# Mutating a minibinder against a SnoaL-like protein from Haloferax

The binder covers a surface made mostly of β-strands on its target, a SnoaL-like domain-containing protein from Haloferax. Hydrophobic side chains lie there among arginines, a lysine and a glutamate, and polar loops border the site. All structures and outcomes described here are computed predictions, and none has been checked by experiment.

Target sequence: MYPDATYLARQYYTAIDHDGYDMLRNLLDPDFVQQREDMRLDGREEFVSFMRDDRPQKDTRHVIDRYIQSKSDDEIVVRGHLEDSNGGAIFVFLDRFRARDGKLAELKTFTRAPN

Starting binder, 74 residues: MLSNEERVKFFKEFIEEVAEKDFKDFSPKELKLIINELKEMLEGSSINFGKKKEEFRKKLDELLKEAEELEKKE

Co-folded model of the target and the binder:
């Protein structure tokens, strides 16, 4: 039985928020893709390298407002916001995850300014 | 960096996923949450939707009504 997309998504945010890049790498399919409005990160190694080395702000925390669960165990939609180290909201996000073979395979992310 | 055309297409594809797949995969309550957030994204995004903004707004309103009707049957 593979871990479901909800479990993987929870671990994903934990990994990023705690600079757990080995953990993050182990959650992702080798061909993992994140599609954003402004860029595409194509491949697990490109994605992990970006998150480890190239994020404009690393001292952040994902605050999950809702896990929007699917009847399928290979997808989930997550709505939340990203906070800076002072608790200020940076953006509201909507993340769509898809899982394959017990790993995250795809992430589509939309953002908007906080209200 | 995506072009404005590519950004609009990306948003359209998400709406299409909702219409074609998510009605089968999510409960009506969860569909409403997704659709309402897409409506907020449409109005608050940095994407220049141009003439398609009203088209997408109408489509999201239609999908929301459809989800609400399904919710009444639960």
């Amino acid at each position: 039985m593979y871990p479901d997309a909800t479990y993987l998504a929870r671990q994903y945010y934990t990994a990023i928020d705690h600079d757990g890049y080995d953990m993050l790498r182990n959650l992702l399919d080798p061909d993992f893709v994140q599609q954003r409005e402004d860029m595409r990160l194509d491949g697990r190694e490109e994605f992990v390298s970006f998150m480890r080395d190239d994020r404009p702000q690393k001292d952040t925390r994902h605050v999950i407002d809702r896990y929007i669960q699917s009847k399928s165990d290979d997808e989930i939609v997550v709505r939340g916001h990203l906070e800076d180290s002072n608790g200020g909201a940076i953006f509201v996000f909507l993340d769509r995850f898809r899982a394959r073979d017990g790993k995250l395979a795809e992430l589509k992310t939309f953002t908007r300014a906080p209200n | 960096m995506l072009s404005n055309e590519e950004r609009v297409k990306f948003f359209k594809e998400f709406i299409e996923e909702v219409a074609e797949k998510d009605f089968k995969d999510f409960s009506p309550k969860e569909l409403k949450l997704i659709i309402n957030e897409l409506k907020e994204m449409l109005e608050g995004s940095s994407i220049n939707f141009g003439k398609k903004k009203e088209e997408f707004r109408k489509k999201l309103d239609e999908l929301l009504k459809e989800a609400e009707e399904l919710e009444k049957k639960e």

The binder's first helix runs from the target loop around Glu37, past target Phe110 and Arg96, to the loop holding target Ser70 and Lys71. After a short turn, the second helix returns across target Ile68, Val77, Leu94 and Arg112. Both chains have a Glu37, so the two must be kept distinct. Each round mutates the incumbent, the best design so far, and is judged against it.

1. Phe26Ser/Ile34Trp is predicted to bind far worse than the starting design, which remains the incumbent. Binder Phe26, in the turn between the helices, rests against target Ile68, Gln69, Ser70, Glu75 and Val77, whereas serine only grazes the nearby loop. On the second helix, Trp34 retains target Ile68 and Val77 and adds Leu94. Lost aromatic packing is a plausible cause, but the bulky tryptophan may also contribute.

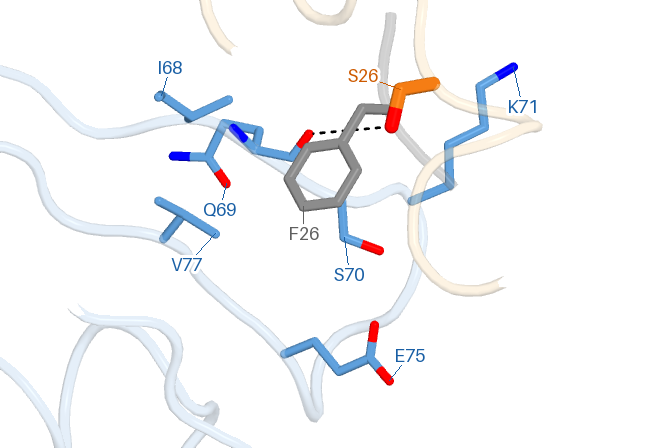
Phe26Ser near target Ile68, Gln69, Ser70 and Val77, with the old side chain gray, the new one orange and target residues blue. In every panel, a dashed line is a polar contact in that particular model; the text follows the consensus of the predictions, so the two can differ.

2. Met41His is predicted to be harmless, but brings no gain and is not kept. From the second helix, the methionine contacts target Phe93, Leu94, Phe110, Thr111 and Arg112. Histidine preserves all but Phe93, which suggests that a more polar side chain of similar size can fill this space.

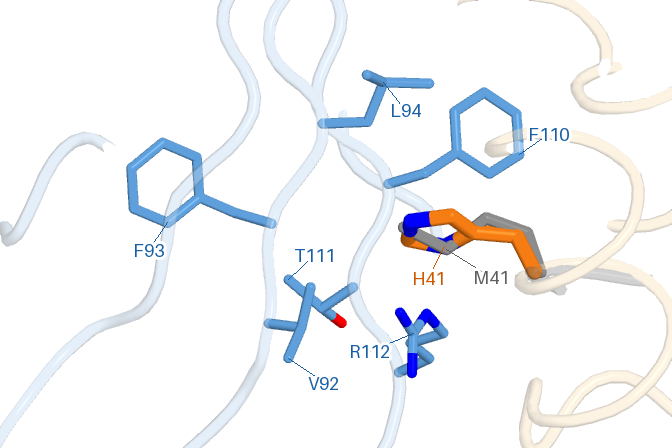
Met41His beside target Phe93, Leu94, Phe110 and Arg112.

3. Phe10Lys performs about as well as the incumbent in silico and does not replace it. The ring, on the first helix, lies against target Gln35, Arg36, Glu37, Lys108 and Phe110, while lysine keeps only Gln35. Binder Leu2 and Arg7 gain contact with target Asp38, but the contacts do not clearly explain why so much lost packing is tolerated.

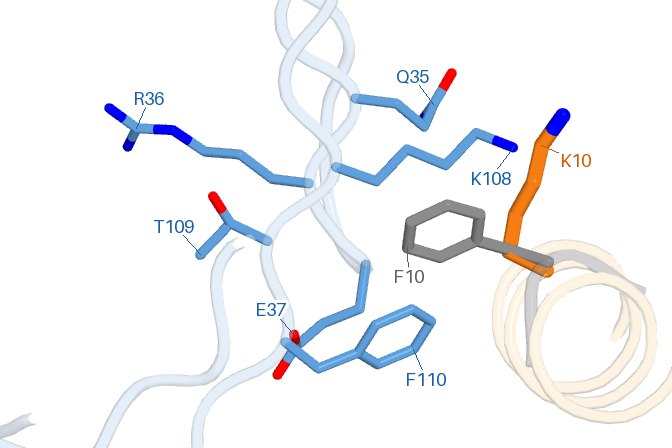
Phe10Lys with target Gln35, Glu37, Lys108 and Phe110.

4. Asp25Leu is predicted to stabilize the complex and becomes the incumbent. At the end of the first helix, the aspartate puts a negative charge near target Glu75. Leucine instead packs against that glutamate and target Ser70, keeping the backbone hydrogen bond with target Lys71 while losing the one to Ser70. Binder Asp22 also ceases to crowd target Glu75. The benefit probably comes from exchanging repulsion for packing.

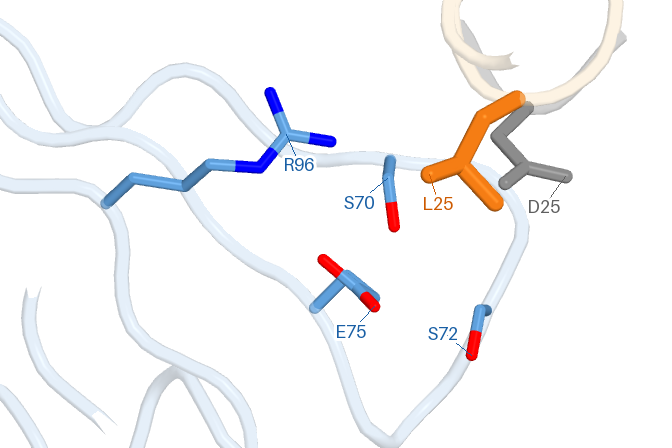
Asp25Leu among target Ser70, Ser72, Glu75 and Arg96.

5. Met1Arg/Gly44Thr underperforms in silico and is dropped. The binder's first residue only brushes target Asp38, whether methionine or arginine. Threonine on the second helix makes firmer contact with target Arg112 than glycine does, while binder Met41 loses target Val92. The added side chain may disturb its neighbor's fit, although the two mutations cannot be separated.

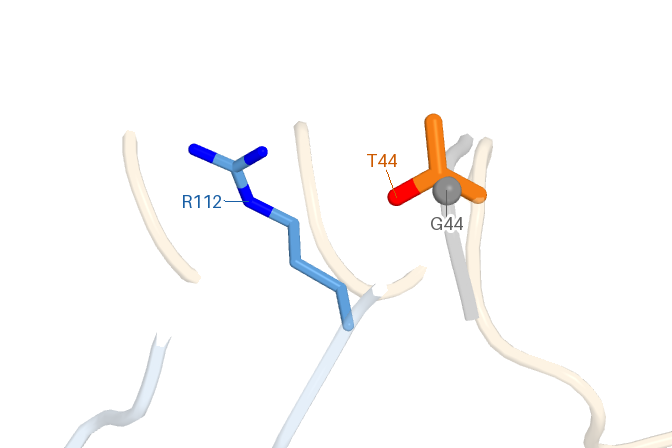
Gly44Thr next to target Arg112.

6. For Arg7Lys/Ser27Asp, the predicted effect is neutral, and the incumbent stays. On the first helix, lysine still lies against target Glu37 but lacks the arginine's hydrogen bond to that residue's backbone. In the binder's turn, Asp27 forms a salt bridge with target Lys71, which serine scarcely reaches. The loss and gain may cancel, or both may be small.

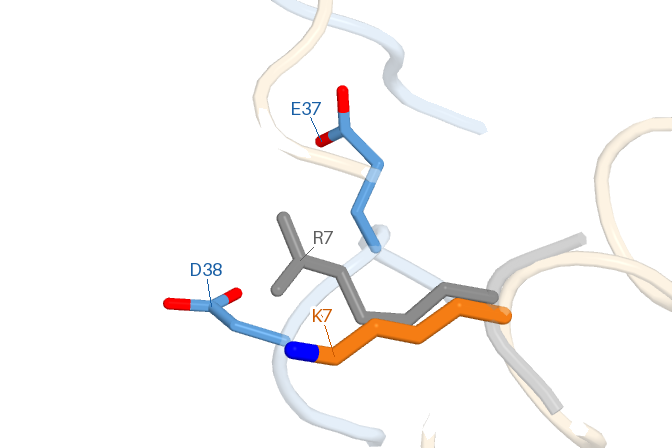
Arg7Lys beside target Glu37 and Asp38.

7. Phe10Tyr/Ile34Val outperforms the incumbent in silico, and both mutations are carried forward with Asp25Leu. Tyrosine preserves the ring's contacts and adds hydrogen bonds to the backbone of target Gln35 and Thr109. Valine, though smaller than isoleucine, still meets target Ile68 and Val77. A hydroxyl that finds backbone partners without sacrificing packing is an attractive explanation, but neither mutation is tested alone.

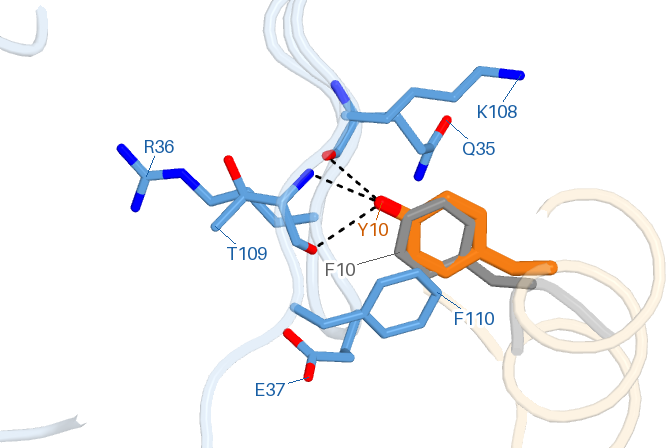
Phe10Tyr with target Gln35, Arg36, Thr109 and Phe110.

8. Phe11Val/Leu33Asp leaves predicted binding about the same and is not adopted. Valine on the first helix maintains the phenylalanine's contact with target Phe110. On the second, aspartate replaces packing against target Arg66 with a salt bridge and still touches target Ile68. Binder Arg7 loses its hydrogen bond to the target backbone. Both mutated positions appear tolerant, unless opposing effects mask each other.

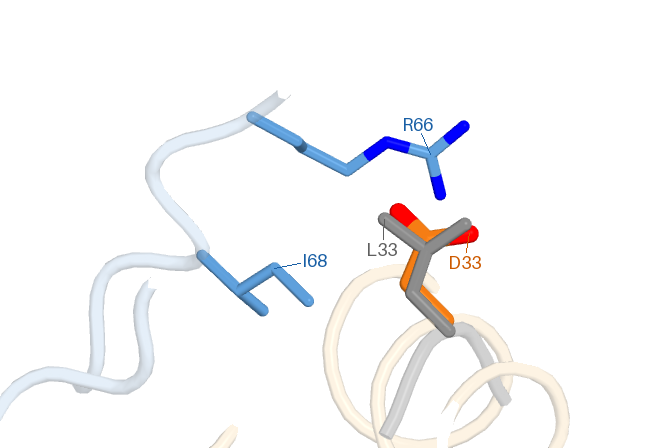
Leu33Asp near target Arg66 and Ile68.

9. Phe23Arg/Phe26Gly is predicted to destabilize the complex severely and is discarded. Glycine makes a backbone hydrogen bond with target Gln69 but forfeits the ring's packing, including that against target Ile68 and Val77. Binder Leu25 also loses its hydrogen bond with target Lys71. Position 23, on the first helix, has no lasting target contact in either form, though arginine could upset the binder's fold. Together with round 1, this points to a need for Phe26 without isolating it.

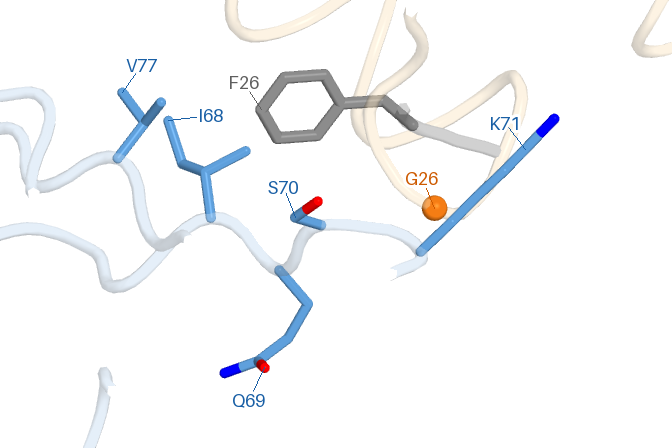
Phe26Gly among target Ile68, Gln69, Lys71 and Val77.

10. Glu30Asn makes no appreciable predicted difference, so the incumbent stands. Both side chains, early in the second helix, contact target Ile68, and asparagine adds a hydrogen bond to the backbone of target Gln69. Such a bond may yield little because its partners must first give up bonds to water.

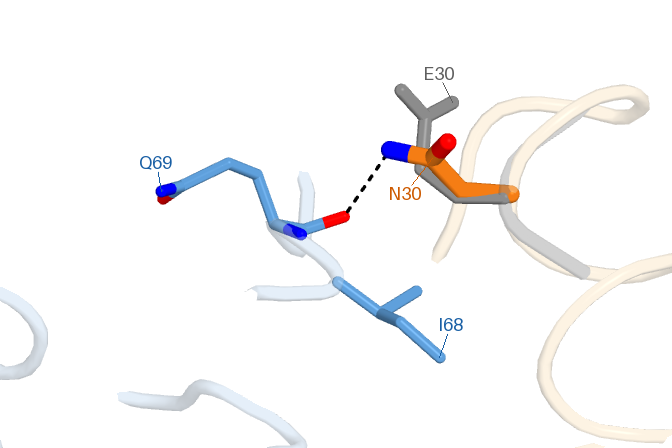
Glu30Asn beside target Ile68 and Gln69.

11. The predicted effect of Glu17His is strongly negative, and the glutamate is retained. From the first helix, it forms salt bridges with target Arg96 and Lys108. Histidine touches Arg96 and hydrogen-bonds to target Glu75, but it is mostly uncharged at neutral pH and replaces neither bridge. This basic patch appears to need a negative partner.

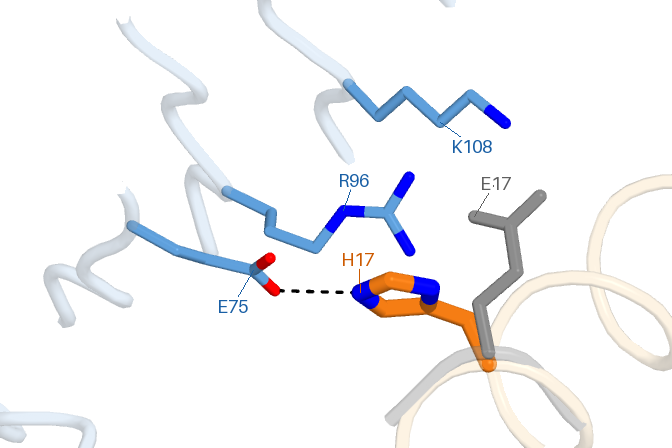
Glu17His with target Glu75, Arg96 and Lys108.

12. Leu2Asp is predicted to be neither helpful nor harmful and is set aside. Near the binder's amino terminus, leucine shares a backbone hydrogen bond with target Asp38, whereas aspartate has no persistent contact. This end of the chain seems to contribute little.

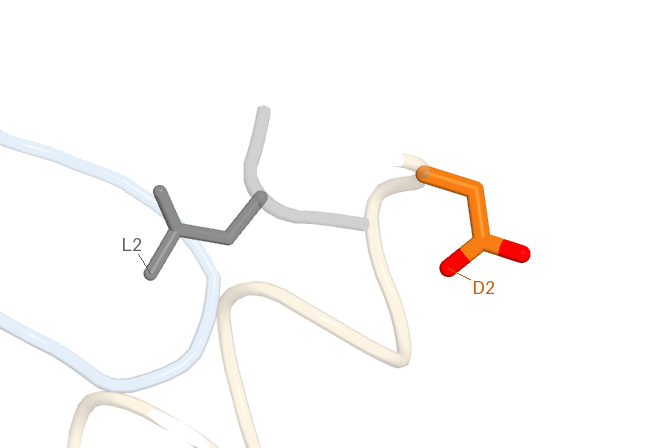
Leu2Asp, with the old binder laid onto the new pose and no target residue close enough to draw.

13. With Ile47Val, the design is predicted to bind worse, so isoleucine stays. From a loop beyond the second helix, it reaches target Glu37 and Phe110, while the shorter valine reaches only Glu37. Binder Phe14 also trades target Phe110 for Leu94. Poorer coverage of the target's aromatic ring may outweigh the gains, which include a backbone hydrogen bond between binder Gly44 and target Ala113.

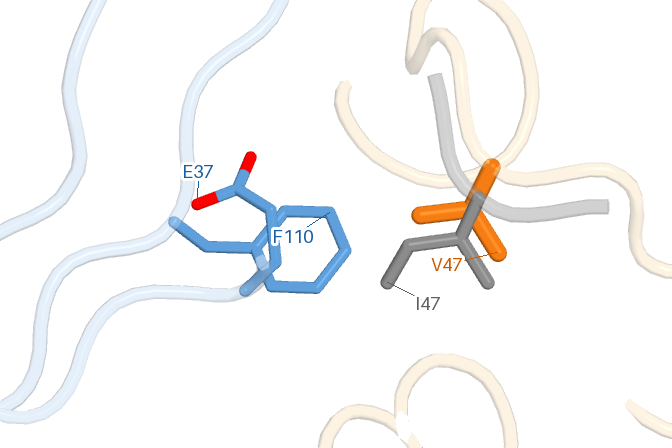
Ile47Val near target Glu37 and Phe110.

14. Glu37Trp underperforms the incumbent in silico and is not kept. The binder's glutamate, on the second helix, contacts target Leu94 and forms a salt bridge with target Arg79. Tryptophan touches both and spreads to target Arg66, Ile68 and Val77, but the bridge disappears and binder Phe26 loses target Val77. Broader contact apparently does not repay these losses.

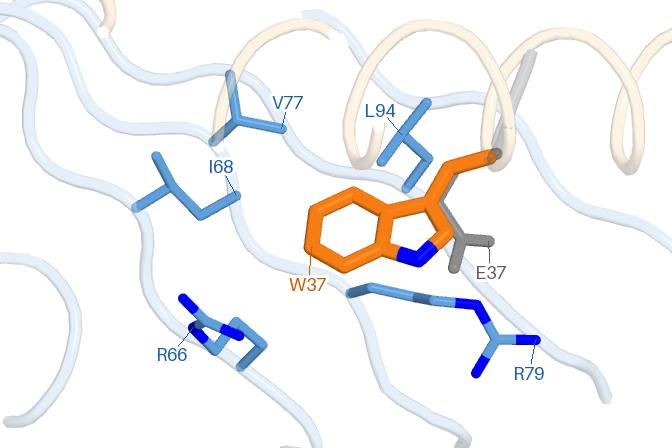
Binder Glu37Trp among target Arg66, Ile68, Val77, Arg79 and Leu94.

15. Ser27Asp is predicted to be very harmful and is rejected. As in round 6, a glancing contact with target Lys71 becomes a salt bridge. Here, however, binder Leu25 loses its packing against target Ser70 and Glu75, and binder Asp22 approaches the like charge of that glutamate. The bridge may pull the turn out of position. The neutral result in round 6 involves Arg7Lys and an earlier incumbent, so the cost seems to depend on context.

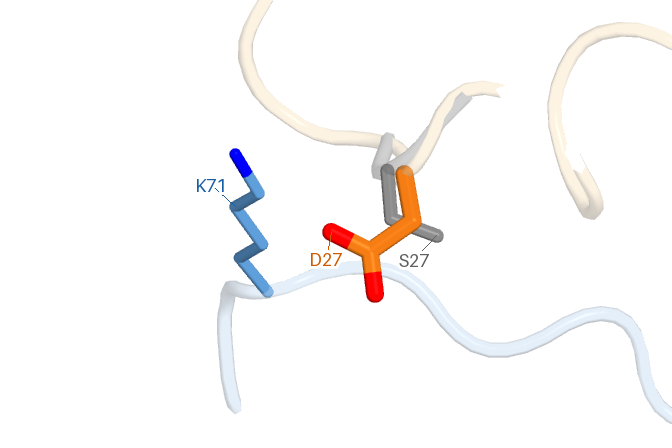
Ser27Asp next to target Lys71.

16. Ser27Gln/Glu30Val is predicted to bind much worse, leaving the incumbent in place. Glutamine loses the serine's faint contact with target Lys71, and valine only skims target Ile68, on which the glutamate rests. As in round 15, binder Leu25 loses its packing and binder Asp22 nears target Glu75. A displaced turn is again plausible, and either mutation could cause it.

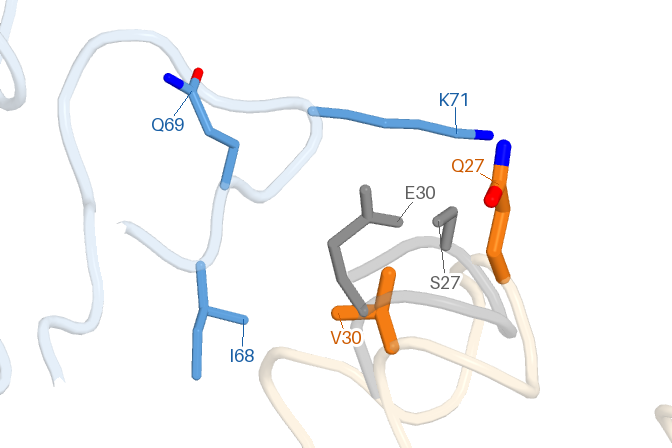
Ser27Gln/Glu30Val with target Ile68, Gln69 and Lys71.

17. Leu25Trp/Glu37Gln underperforms by a wide margin in silico and is dropped. Tryptophan keeps the backbone hydrogen bond with target Lys71, adds one to Ser70, and lies against target Ser72 and Glu75. Glutamine reduces the salt bridge with target Arg79 to a hydrogen bond, while binder Glu40 gains bridges to target Arg79 and Arg112. The missing charge, the larger ring or both could be responsible.

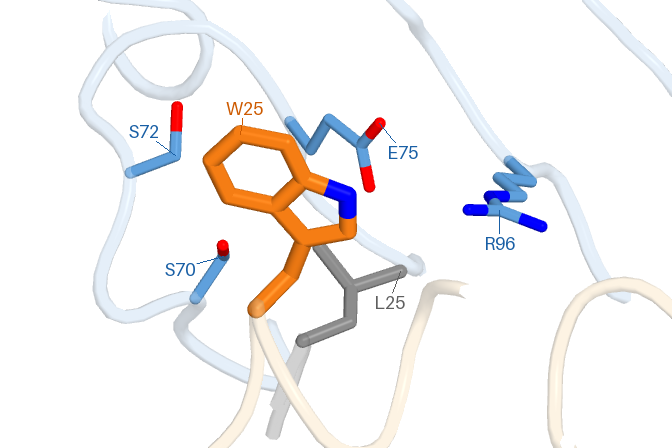
Leu25Trp beside target Ser70, Ser72, Glu75 and Arg96.

18. Glu37Gln/Glu40Lys has a large negative predicted effect, and both glutamates are retained. Glutamine hydrogen-bonds to the backbone of target Phe93 but cannot form a salt bridge with target Arg79. One helical turn along, lysine gives up the glutamate's contact with target Arg112 and brings a positive charge near Arg79. Replacing attraction with repulsion probably explains the result, though each mutation's share is unknown.

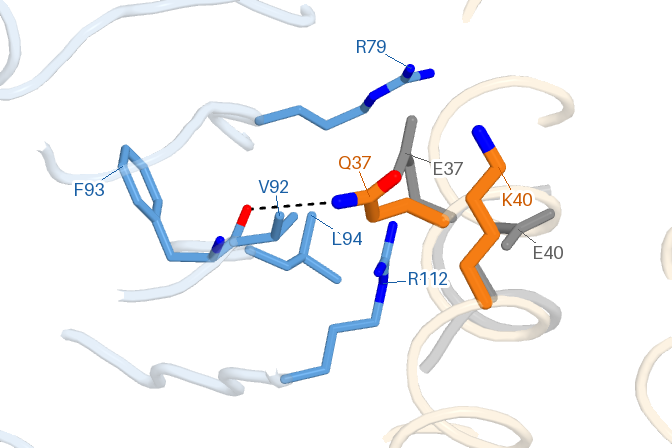
Binder Glu37Gln/Glu40Lys near target Arg79, Phe93, Leu94 and Arg112.

19. Phe14Ala/Glu30Asn is predicted to bind better and becomes the incumbent. On the first helix, phenylalanine contacts target Arg96, Lys108 and Phe110, while alanine keeps only Phe110. Binder Asn30 again bonds to the backbone of target Gln69. Binder Glu17 now packs against target Arg96, and binder Lys21 regains a salt bridge with target Glu75. Since Glu30Asn alone is neutral in round 10, the gain appears to require Phe14Ala, alone or in combination. Removing the ring may let the helix settle, but the same neighboring contacts arise in rounds 14 and 18, so they are not a full explanation.

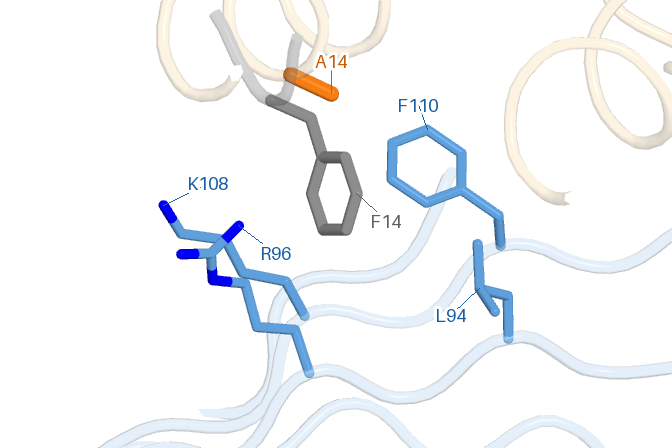
Phe14Ala among target Leu94, Arg96, Lys108 and Phe110.

The best design overall carries Phe10Tyr/Phe14Ala/Asp25Leu/Glu30Asn/Ile34Val. It is predicted to bind far better than the starting design, and its interface is modelled with confidence.

Final binder: MLSNEERVKYFKEAIEEVAEKDFKLFSPKNLKLVINELKEMLEGSSINFGKKKEEFRKKLDELLKEAEELEKKE

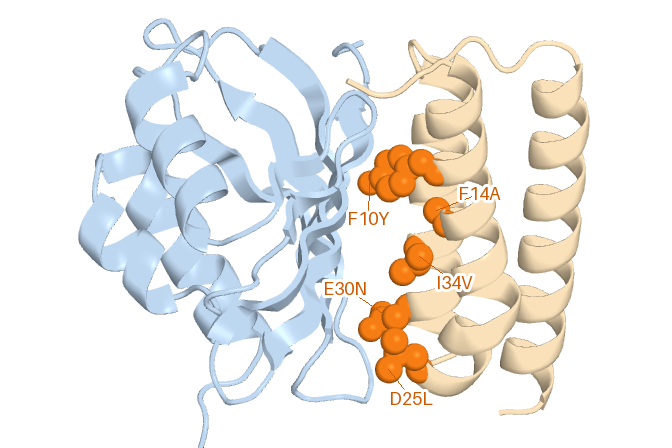
The whole final complex, with the target pale blue, the binder pale orange and side chains that differ from the start as orange spheres.

Against this target, the predictions favor acidic side chains opposite the basic residues of the strands. Binder Glu17, paired with target Arg96 and Lys108, is the clearest case. Binder Glu37 and Glu40 serve the patch formed by target Arg79 and Arg112, and every variant that removes either underperforms in silico. Beside target Glu75 the preference changes, and binder position 25 does better with leucine than with an acid.

For packing, the predictions favor binder Phe26 over target Ile68 and Val77, and isoleucine rather than valine at binder position 47. Paired mutations support a tyrosine at binder position 10 that bonds to the target backbone, a compact hydrophobic residue at 34 and a small one at 14. Binder positions 2, 11, 33 and 41 tolerate the substitutions tried.

The changes to avoid, on these predictions, are stripping the ring from binder position 26, placing positive charge near target Arg79, and disturbing the turn around binder Ser27 so that Leu25 loses its packing. A new salt bridge or a larger side chain should always be weighed against the neighboring contacts it displaces.